# Reading an antibody interface on a YwqK family antitoxin

A tryptophan, flanked by leucine and phenylalanine, sits in a loop just past a short helix. It marks the binding site on our target, a YwqK family antitoxin from Bacillaceae. Nothing here is measured: structures and binding effects are all computed predictions.

Target: MEKNIFDKDYVVSKGTDFVEELWFSTHGDIVLDKPEEEGGKPFTGLVYELYNNGNLNYYANYVNGFIEGELIEFYKSGKLKAIKTLIHGQSNGQERRWHENGKKVLREIINLV

Starting antibody Fv: VH: QVQLQESGAEVMKPGASVKISCKATGYDFNSGPMEWMKQRPGGGLEYIGEIHPMFGSAYYNEKFKGKATFTADTSSNTAYMQLSSLTSEDSAVYYCARTHRSQQYWGQGTTLTVSS VL: DIELTQSPATLSVTPGDSVSLSCRASQSVGSSLHWYQQKSHEPPRLLIKYASTLLSGIPSRFSGSGSGTDFTLSINSVETEDFGMYFCGQTYGDTPTFGGGTKLEIK

Predicted structure:
């Protein structure tokens, strides 16, 4: 089955811009909805960043401050670059990649641990 | 607030490699990319590329592919740019920069002199 | 790559004069054109983003206009601290590029 990849308009309309609206905790990797010293809470929701040309860089869902599920990455041109599966913000080795011309990268090593 | 501190000036021989550092102080090193710029004497700015510290992913200007390599160390909030196979054309001031929450921050610049 | 051509290369003025600096792109960049100031021995400083949006902390005597291929930075009543280099830069393309700069100097 083909994976449903959100387009930029959907992601921007439904998601939260990381650079403008989210923070990291002082000591670690937890993403918060405001600065920790201001009582920030772990963020849950769709998150994205844009390249400086306005194209989508990536999007992912956060749950309690960590990426859970698929991280979808794009080239600066807007072409699909990678789909990576993360569990509690860490890669589980499942990854699919594409060349910028759209052809799959068949030689990537996927960690199965 | 974010402040960017670059490593000091370098004088290098042709053919060598150099690694320039850019240490961020303040919060949010992992939030958004760190950009690298070159400025030769006489003024023109060139964008070299950028690295996203959180993912280690980089974009390179085609002119600098094979010349520049970016890395980032999130435990020390430091981004690095390595320049390889140096020539006199690499003599320039190099800046790190980032945009965060509609503000832009620049390092103080690292002067690289490559002389035979 | 998108080429940016700035004119004039040098602009000699007396404090109190009003000036305009031009930036022309080789193809449309929409409004994705930004203006930078650079004084001697300092990094560039972003003045105006997206053609006309003044950054916080930049004096209101600076303004920008234009879209597509033709852009203008205006300084109303130049002050002594305004002397230095001015660059335009675009982020429309995959690779940002910069103009060659305009030097604003005291007459």
């Amino acid at each position: 089955m083909e994976k449903n990849i959100f387009d930029k308009d959907y992601v921007v309309s439904k998601g939260t811009d990381f650079v403008e609206e989210l923070w990291f905790s002082t000591h670690g990797d937890i993403v918060l909805d405001k600065p920790e010293e201001e009582g920030g809470k772990p963020f849950t929701g769709l998150v994205y960043e844009l390249y400086n040309n306005g194209n989508l860089n990536y999007y992912a869902n956060y749950v309690n401050g960590f990426i859970e599920g698929e991280l979808i990455e794009f080239y600066k041109s807007g072409k699909l670059k990678a789909i990576k599966t993360l569990i509690h913000g860490q890669s589980n080795g499942q990854e699919r990649r594409w060349h910028e011309n759209g052809k799959k990268v068949l030689r990537e090593i996927i960690n199965l641990v | 607030q974010v402040q960017l501190q670059e490593s000091g000036a370098e004088v290098m021989k042709p053919g060598a490699s150099v690694k320039i550092s850019c240490k961020a102080t303040g919060y949010d090193f992992n939030s958004g990319p760190m950009e690298w710029m070159k400025q030769r004497p006489g003024g023109g700015l060139e964008y070299i590329g950028e690295i996203h510290p959180m993912f280690g992913s980089a974009y390179y200007n085609e002119k600098f592919k094979g010349k520049a390599t970016f890395t980032a160390d999130t435990s020390s909030n430091t981004a690095y740019m390595q320049l390889s196979s140096l020539t006199s054309e690499d003599s320039a001031v190099y800046y790190c920069a980032r945009t965060h929450r509609s503000q832009q921050y620049w390092g103080q610049g690292t002067t690289l002199t490559v002389s035979s | 790559d998108i080429e940016l051509t700035q004119s004039p290369a040098t602009l000699s003025v007396t404090p109190g004069d009003s000036v305009s600096l031009s930036c022309r792109a080789s193809q449309s960049v929409g409004s994705s054109l930004h203006w930078y100031q650079q004084k001697s021995h300092e990094p560039p400083r972003l003045l105006i983003k997206y053609a006309s949006t003044l950054l916080s902390g930049i004096p209101s005597r600076f303004s920008g206009s234009g879209s597509g291929t033709d852009f203008t930075l205006s300084i109303n009543s130049v002050e002594t601290e305004d002397f230095g280099m001015y660059f335009c830069g675009q982020t429309y393309g995959d690779t940002p590029t910069f103009g060659g700069g305009t030097k604003l100097e005291i007459k």

Numbering runs sequentially along each chain, and binder residues are marked VH or VL. Each step applies one or more swaps to the parent, the best design so far.

## Step 1

How would binding shift with VH Y59->F?

Result: It would likely weaken. In CDR-H2, VH Y59 rests against target K76. Phenylalanine keeps the ring, yet the complex is no longer reliably placed. The hydroxyl may matter, though the contacts do not show why.

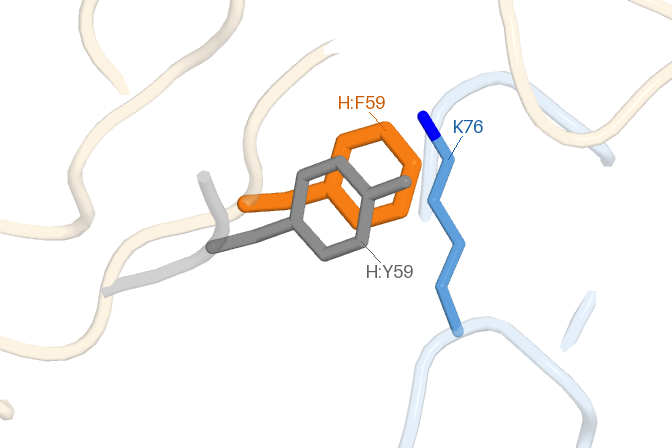
VH Y59->F beside target K76, with the old side chain gray, the new one orange and target residues blue. Only one of the repeated predictions is pictured each time, with dashes for its possible hydrogen bonds; only those that persist from model to model count as bonds in the text.

## Step 2

Would a VH R101->K variant lose grip?

Result: No, its predicted grip stays about the same. From CDR-H3, arginine hydrogen-bonds to the backbone of target V19, E20 and L22 and lies against E20 and W23. Lysine keeps all but the E20 bond, while VH E50 gains one to target N52. Either long cation seems to fit. The parent stays.

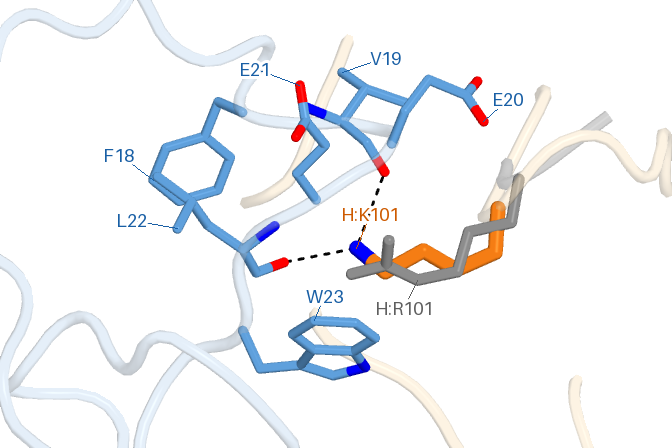
VH R101->K with target residues F18 through W23.

## Step 3

After VH D28->A and VH S31->I, how well does the antibody bind?

Result: Probably far less well. In the parent's CDR-H1, VH D28 hydrogen-bonds to the target F24 backbone and VH S31 touches target F18. The variant finds no dependable binding position. Alanine cannot make that bond and isoleucine may crowd, but their effects cannot be separated.

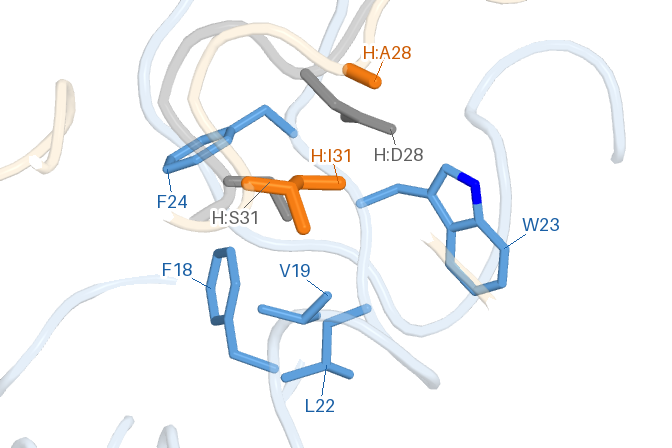
VH D28->A and VH S31->I near target F18, V19 and F24.

## Step 4

Is binding gained or reduced with VH Y59->L and VH S102->F?

Result: Greatly reduced, the prediction says, with no settled arrangement. The ring against target K76 is gone, and a bulky one replaces a CDR-H3 serine that grazes target E20. Either change could be responsible.

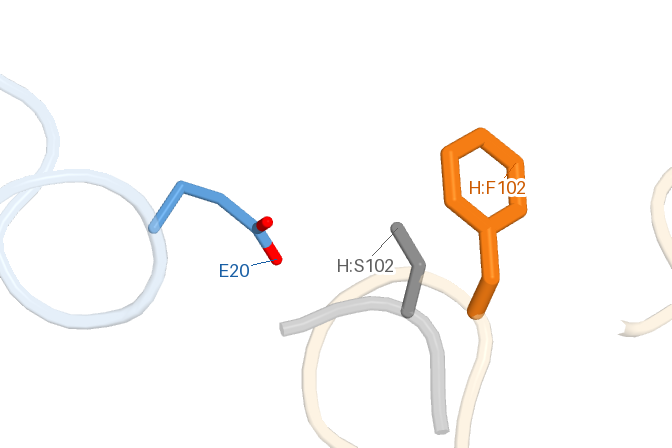
VH S102->F near target E20, laid onto the parent's pose.

## Step 5

Any binding penalty from VH R101->N?

Result: Yes, a large predicted penalty, and the docking becomes uncertain. Asparagine is short and neutral, so it probably cannot reach the backbone of target V19, E20 and L22. Carbonyls at a helix end typically welcome a positive charge, which arginine and lysine both supply.

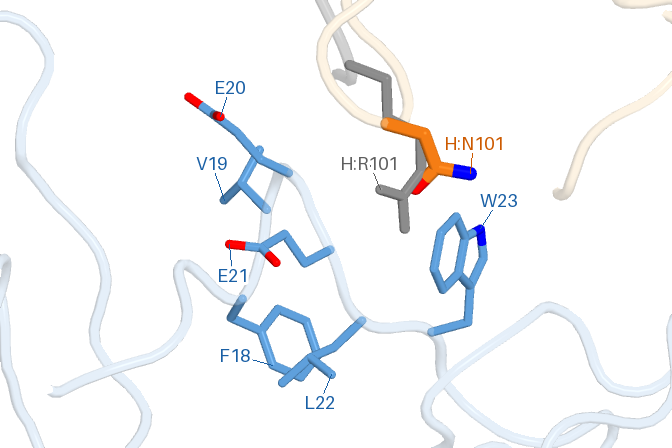
VH R101->N with target residues F18 through W23.

## Step 6

What is the net effect of VL T91->G?

Result: A large net loss in predicted binding. This CDR-L3 threonine nestles against target N52 and hydrogen-bonds to its backbone. Glycine has no side chain for either job, which may explain why no convincing complex emerges.

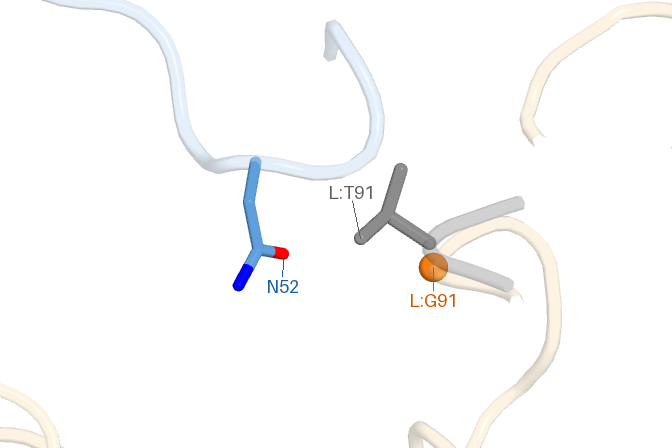
VL T91->G near target N52, laid onto the parent's pose.

## Step 7

How would binding shift with VH S31->D and VL Y92->I?

Result: It would likely weaken sharply, leaving the orientation unresolved. Aspartate brings charge to a position beside hydrophobic target F18, a plausible mismatch. VL Y92 only brushes target N53 but might support CDR-L3, so the cause remains open.

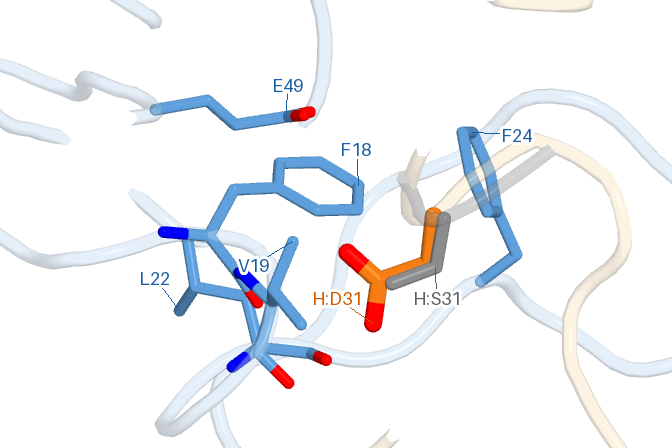
VH S31->D near target F18, V19 and E49, laid onto the parent's pose.

## Step 8

Would a VH S102->G variant lose grip?

Result: Yes, its predicted grip loosens greatly, and its placement is unreliable. The serine's faint contact with target E20 hardly explains this. Glycine may make CDR-H3 too flexible to position VH R101.

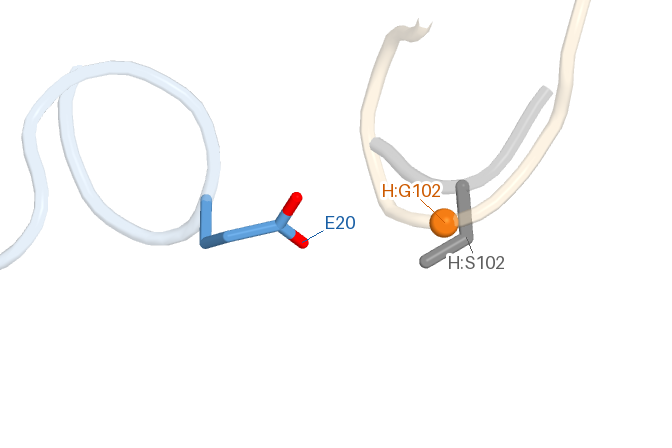
VH S102->G beside target E20.

## Step 9

After VL T91->S, how well does the antibody bind?

Result: Probably far less well, with no trustworthy fit. Serine keeps a hydroxyl but lacks threonine's methyl. Together with step 6, this suggests that the branched shape matters at target N52, perhaps for packing or for aiming the hydrogen bond.

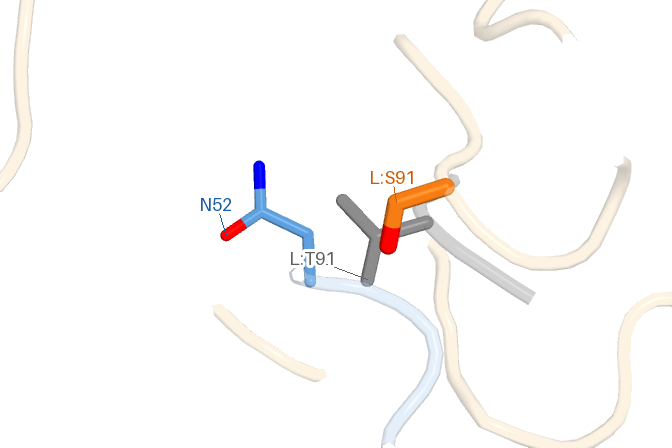
VL T91->S beside target N52.

## Step 10

Is binding gained or reduced with VH M54->R and VH A58->T?

Result: Gained, according to the prediction. In CDR-H2, arginine keeps methionine's packing against target F24 and adds a hydrogen bond to target Y62. Threonine, like alanine, only skims target K81. The contacts point toward arginine, but the swaps are not tested separately here. Both enter the parent.

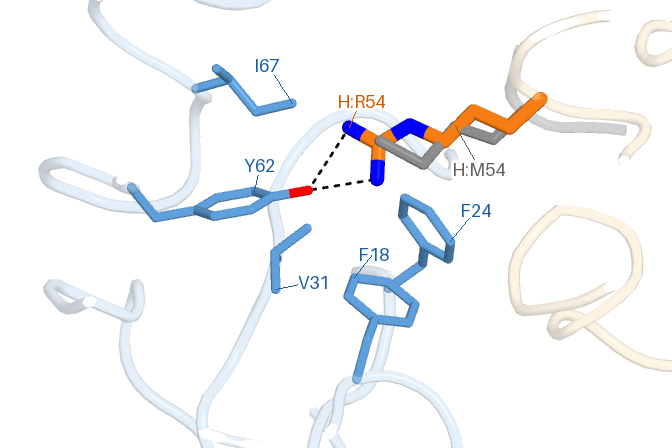
VH M54->R near target F18, F24, Y62 and I67.

## Step 11

Any binding penalty from VH R101->K on this parent?

Result: None; it is a predicted bonus. Lysine again gives up the target E20 backbone bond, keeping those to V19 and L22 and the packing on E20 and W23. This time it also presses against V19. The contrast with step 2 suggests that a swap's value depends on its background. Lysine is carried forward.

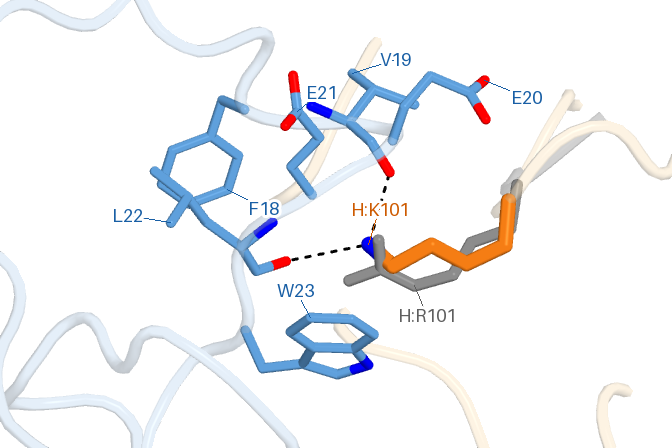
VH R101->K on the updated parent, with target residues F18 through W23.

## Step 12

What is the net effect of VH G32->L?

Result: A large net loss in predicted binding, with no clear docking mode. This CDR-H1 glycine lies just within reach of target V19 and E49. Leucine probably lacks room there, or disturbs the loop's shape.

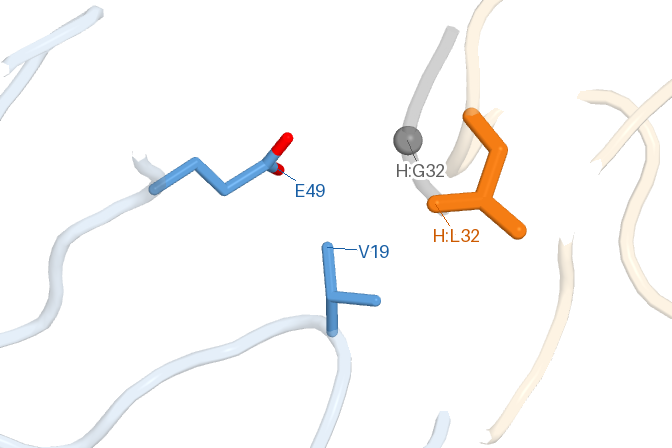
VH G32->L near target V19 and E49.

## Step 13

How would binding shift with VH S102->L and VL Y50->V?

Result: It would likely weaken greatly, and the modelled complex is doubtful. In this parent, VH S102 hydrogen-bonds to target E20 through both backbone and side chain, and leucine lacks the hydroxyl. VL Y50, in CDR-L2, has only glancing contact with target N52, but its loss may contribute too.

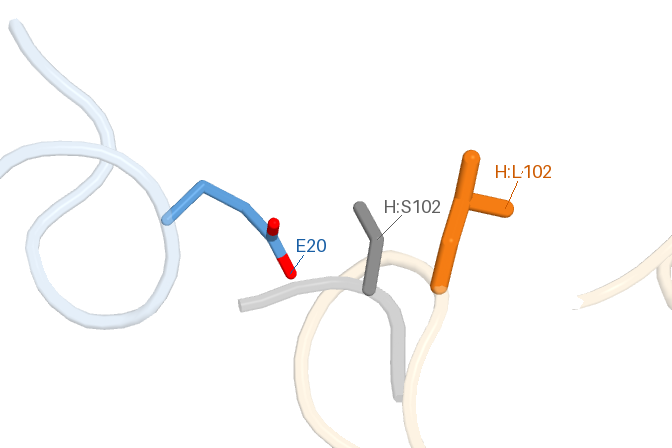
VH S102->L near target E20, laid onto the parent's pose.

## Step 14

Would a VH S31->V variant lose grip?

Result: No, its predicted grip tightens greatly. Serine touches target F18, whereas valine packs against F18, V19 and F24, apparently filling a hydrophobic nook. VH N30 loses its contact with target F24, but hydrogen bonds appear from the VH G32 backbone to target E49 and from VH Y47 to target K76.

The isoleucine and aspartate tried here came with other swaps, so neither can be judged alone. Valine joins the parent.

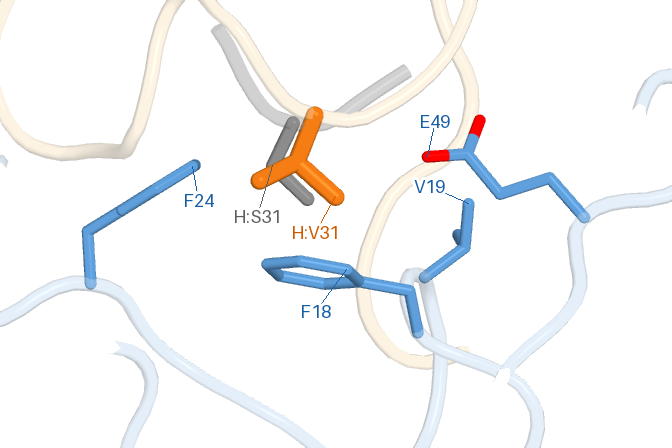
VH S31->V among target F18, V19, F24 and E49.

## Step 15

After VH R54->L, how well does the antibody bind?

Result: Probably less well. Leucine holds no lasting contact, losing both the target F24 packing and the Y62 hydrogen bond. Methionine and arginine both reach F24, so length seems useful, and arginine adds a polar tip. Arginine stays.

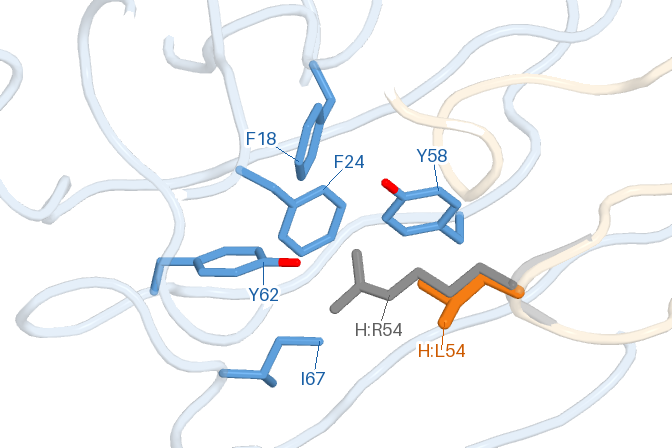
VH R54->L near target F24, Y58 and Y62.

## Step 16

Is binding gained or reduced with VH F55->M?

Result: Neither; predicted binding is about unchanged. Methionine keeps this CDR-H2 position's packing against target Y58 and L71 and also reaches E73. VH R54 gains a salt bridge to target E49 and a hydrogen bond to target Y58, yet the extra contacts bring no clear benefit. A ring seems optional, though the parent keeps it.

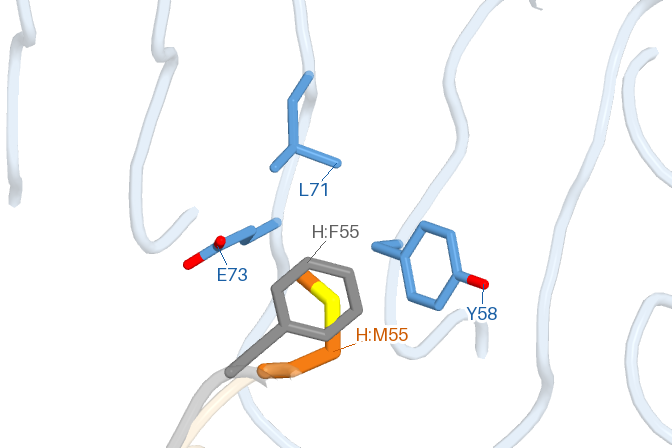
VH F55->M beside target Y58, L71 and E73.

## Step 17

Any binding penalty from VL G93->L?

Result: None predicted, and no bonus either. Both residues make only marginal contact with target N53, though neighbouring VL D94 now leans on target K76. This CDR-L3 position appears to have room to spare. The parent stays.

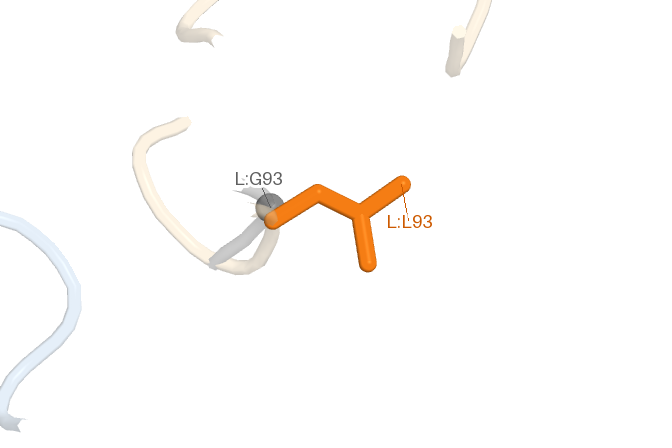
VL G93->L, with no target residue close enough to be drawn.

## What this target wants

The best design comes from step 14 and carries VH S31->V, M54->R, A58->T and R101->K. It is predicted to bind far better than the start, with a confidently modelled interface.

Final design: VH: QVQLQESGAEVMKPGASVKISCKATGYDFNVGPMEWMKQRPGGGLEYIGEIHPRFGSTYYNEKFKGKATFTADTSSNTAYMQLSSLTSEDSAVYYCARTHKSQQYWGQGTTLTVSS VL: DIELTQSPATLSVTPGDSVSLSCRASQSVGSSLHWYQQKSHEPPRLLIKYASTLLSGIPSRFSGSGSGTDFTLSINSVETEDFGMYFCGQTYGDTPTFGGGTKLEIK

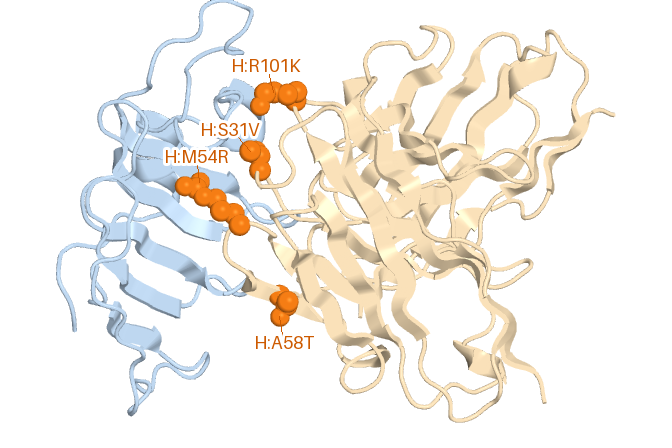
The final complex, target pale blue and binder pale orange, with side chains that differ from the start as orange spheres.

Around the target's helix and adjoining loop, the predictions favor a compact hydrophobe, valine, at VH 31 and a long cation at VH 101, with lysine ahead in the later background. They also favor keeping VH S102 beside target E20. VH D28 retains its bond to the target F24 backbone.

Toward the target's strands, they favor a long side chain with a polar tip at VH 54, and either phenylalanine or methionine at VH 55. VH G32 and H52 hydrogen-bond to target E49.

At the other target loops, threonine at VL 91 suits N52, while K76 is held by VH Y47, E50 and Y59 and by VL D94.

The predictions argue against bulk at VH 32, leucine at VH 54, a short neutral residue at VH 101 and glycine at VH 102. Even small trims, removing the VH Y59 hydroxyl or the VL T91 methyl, are expected to cost binding.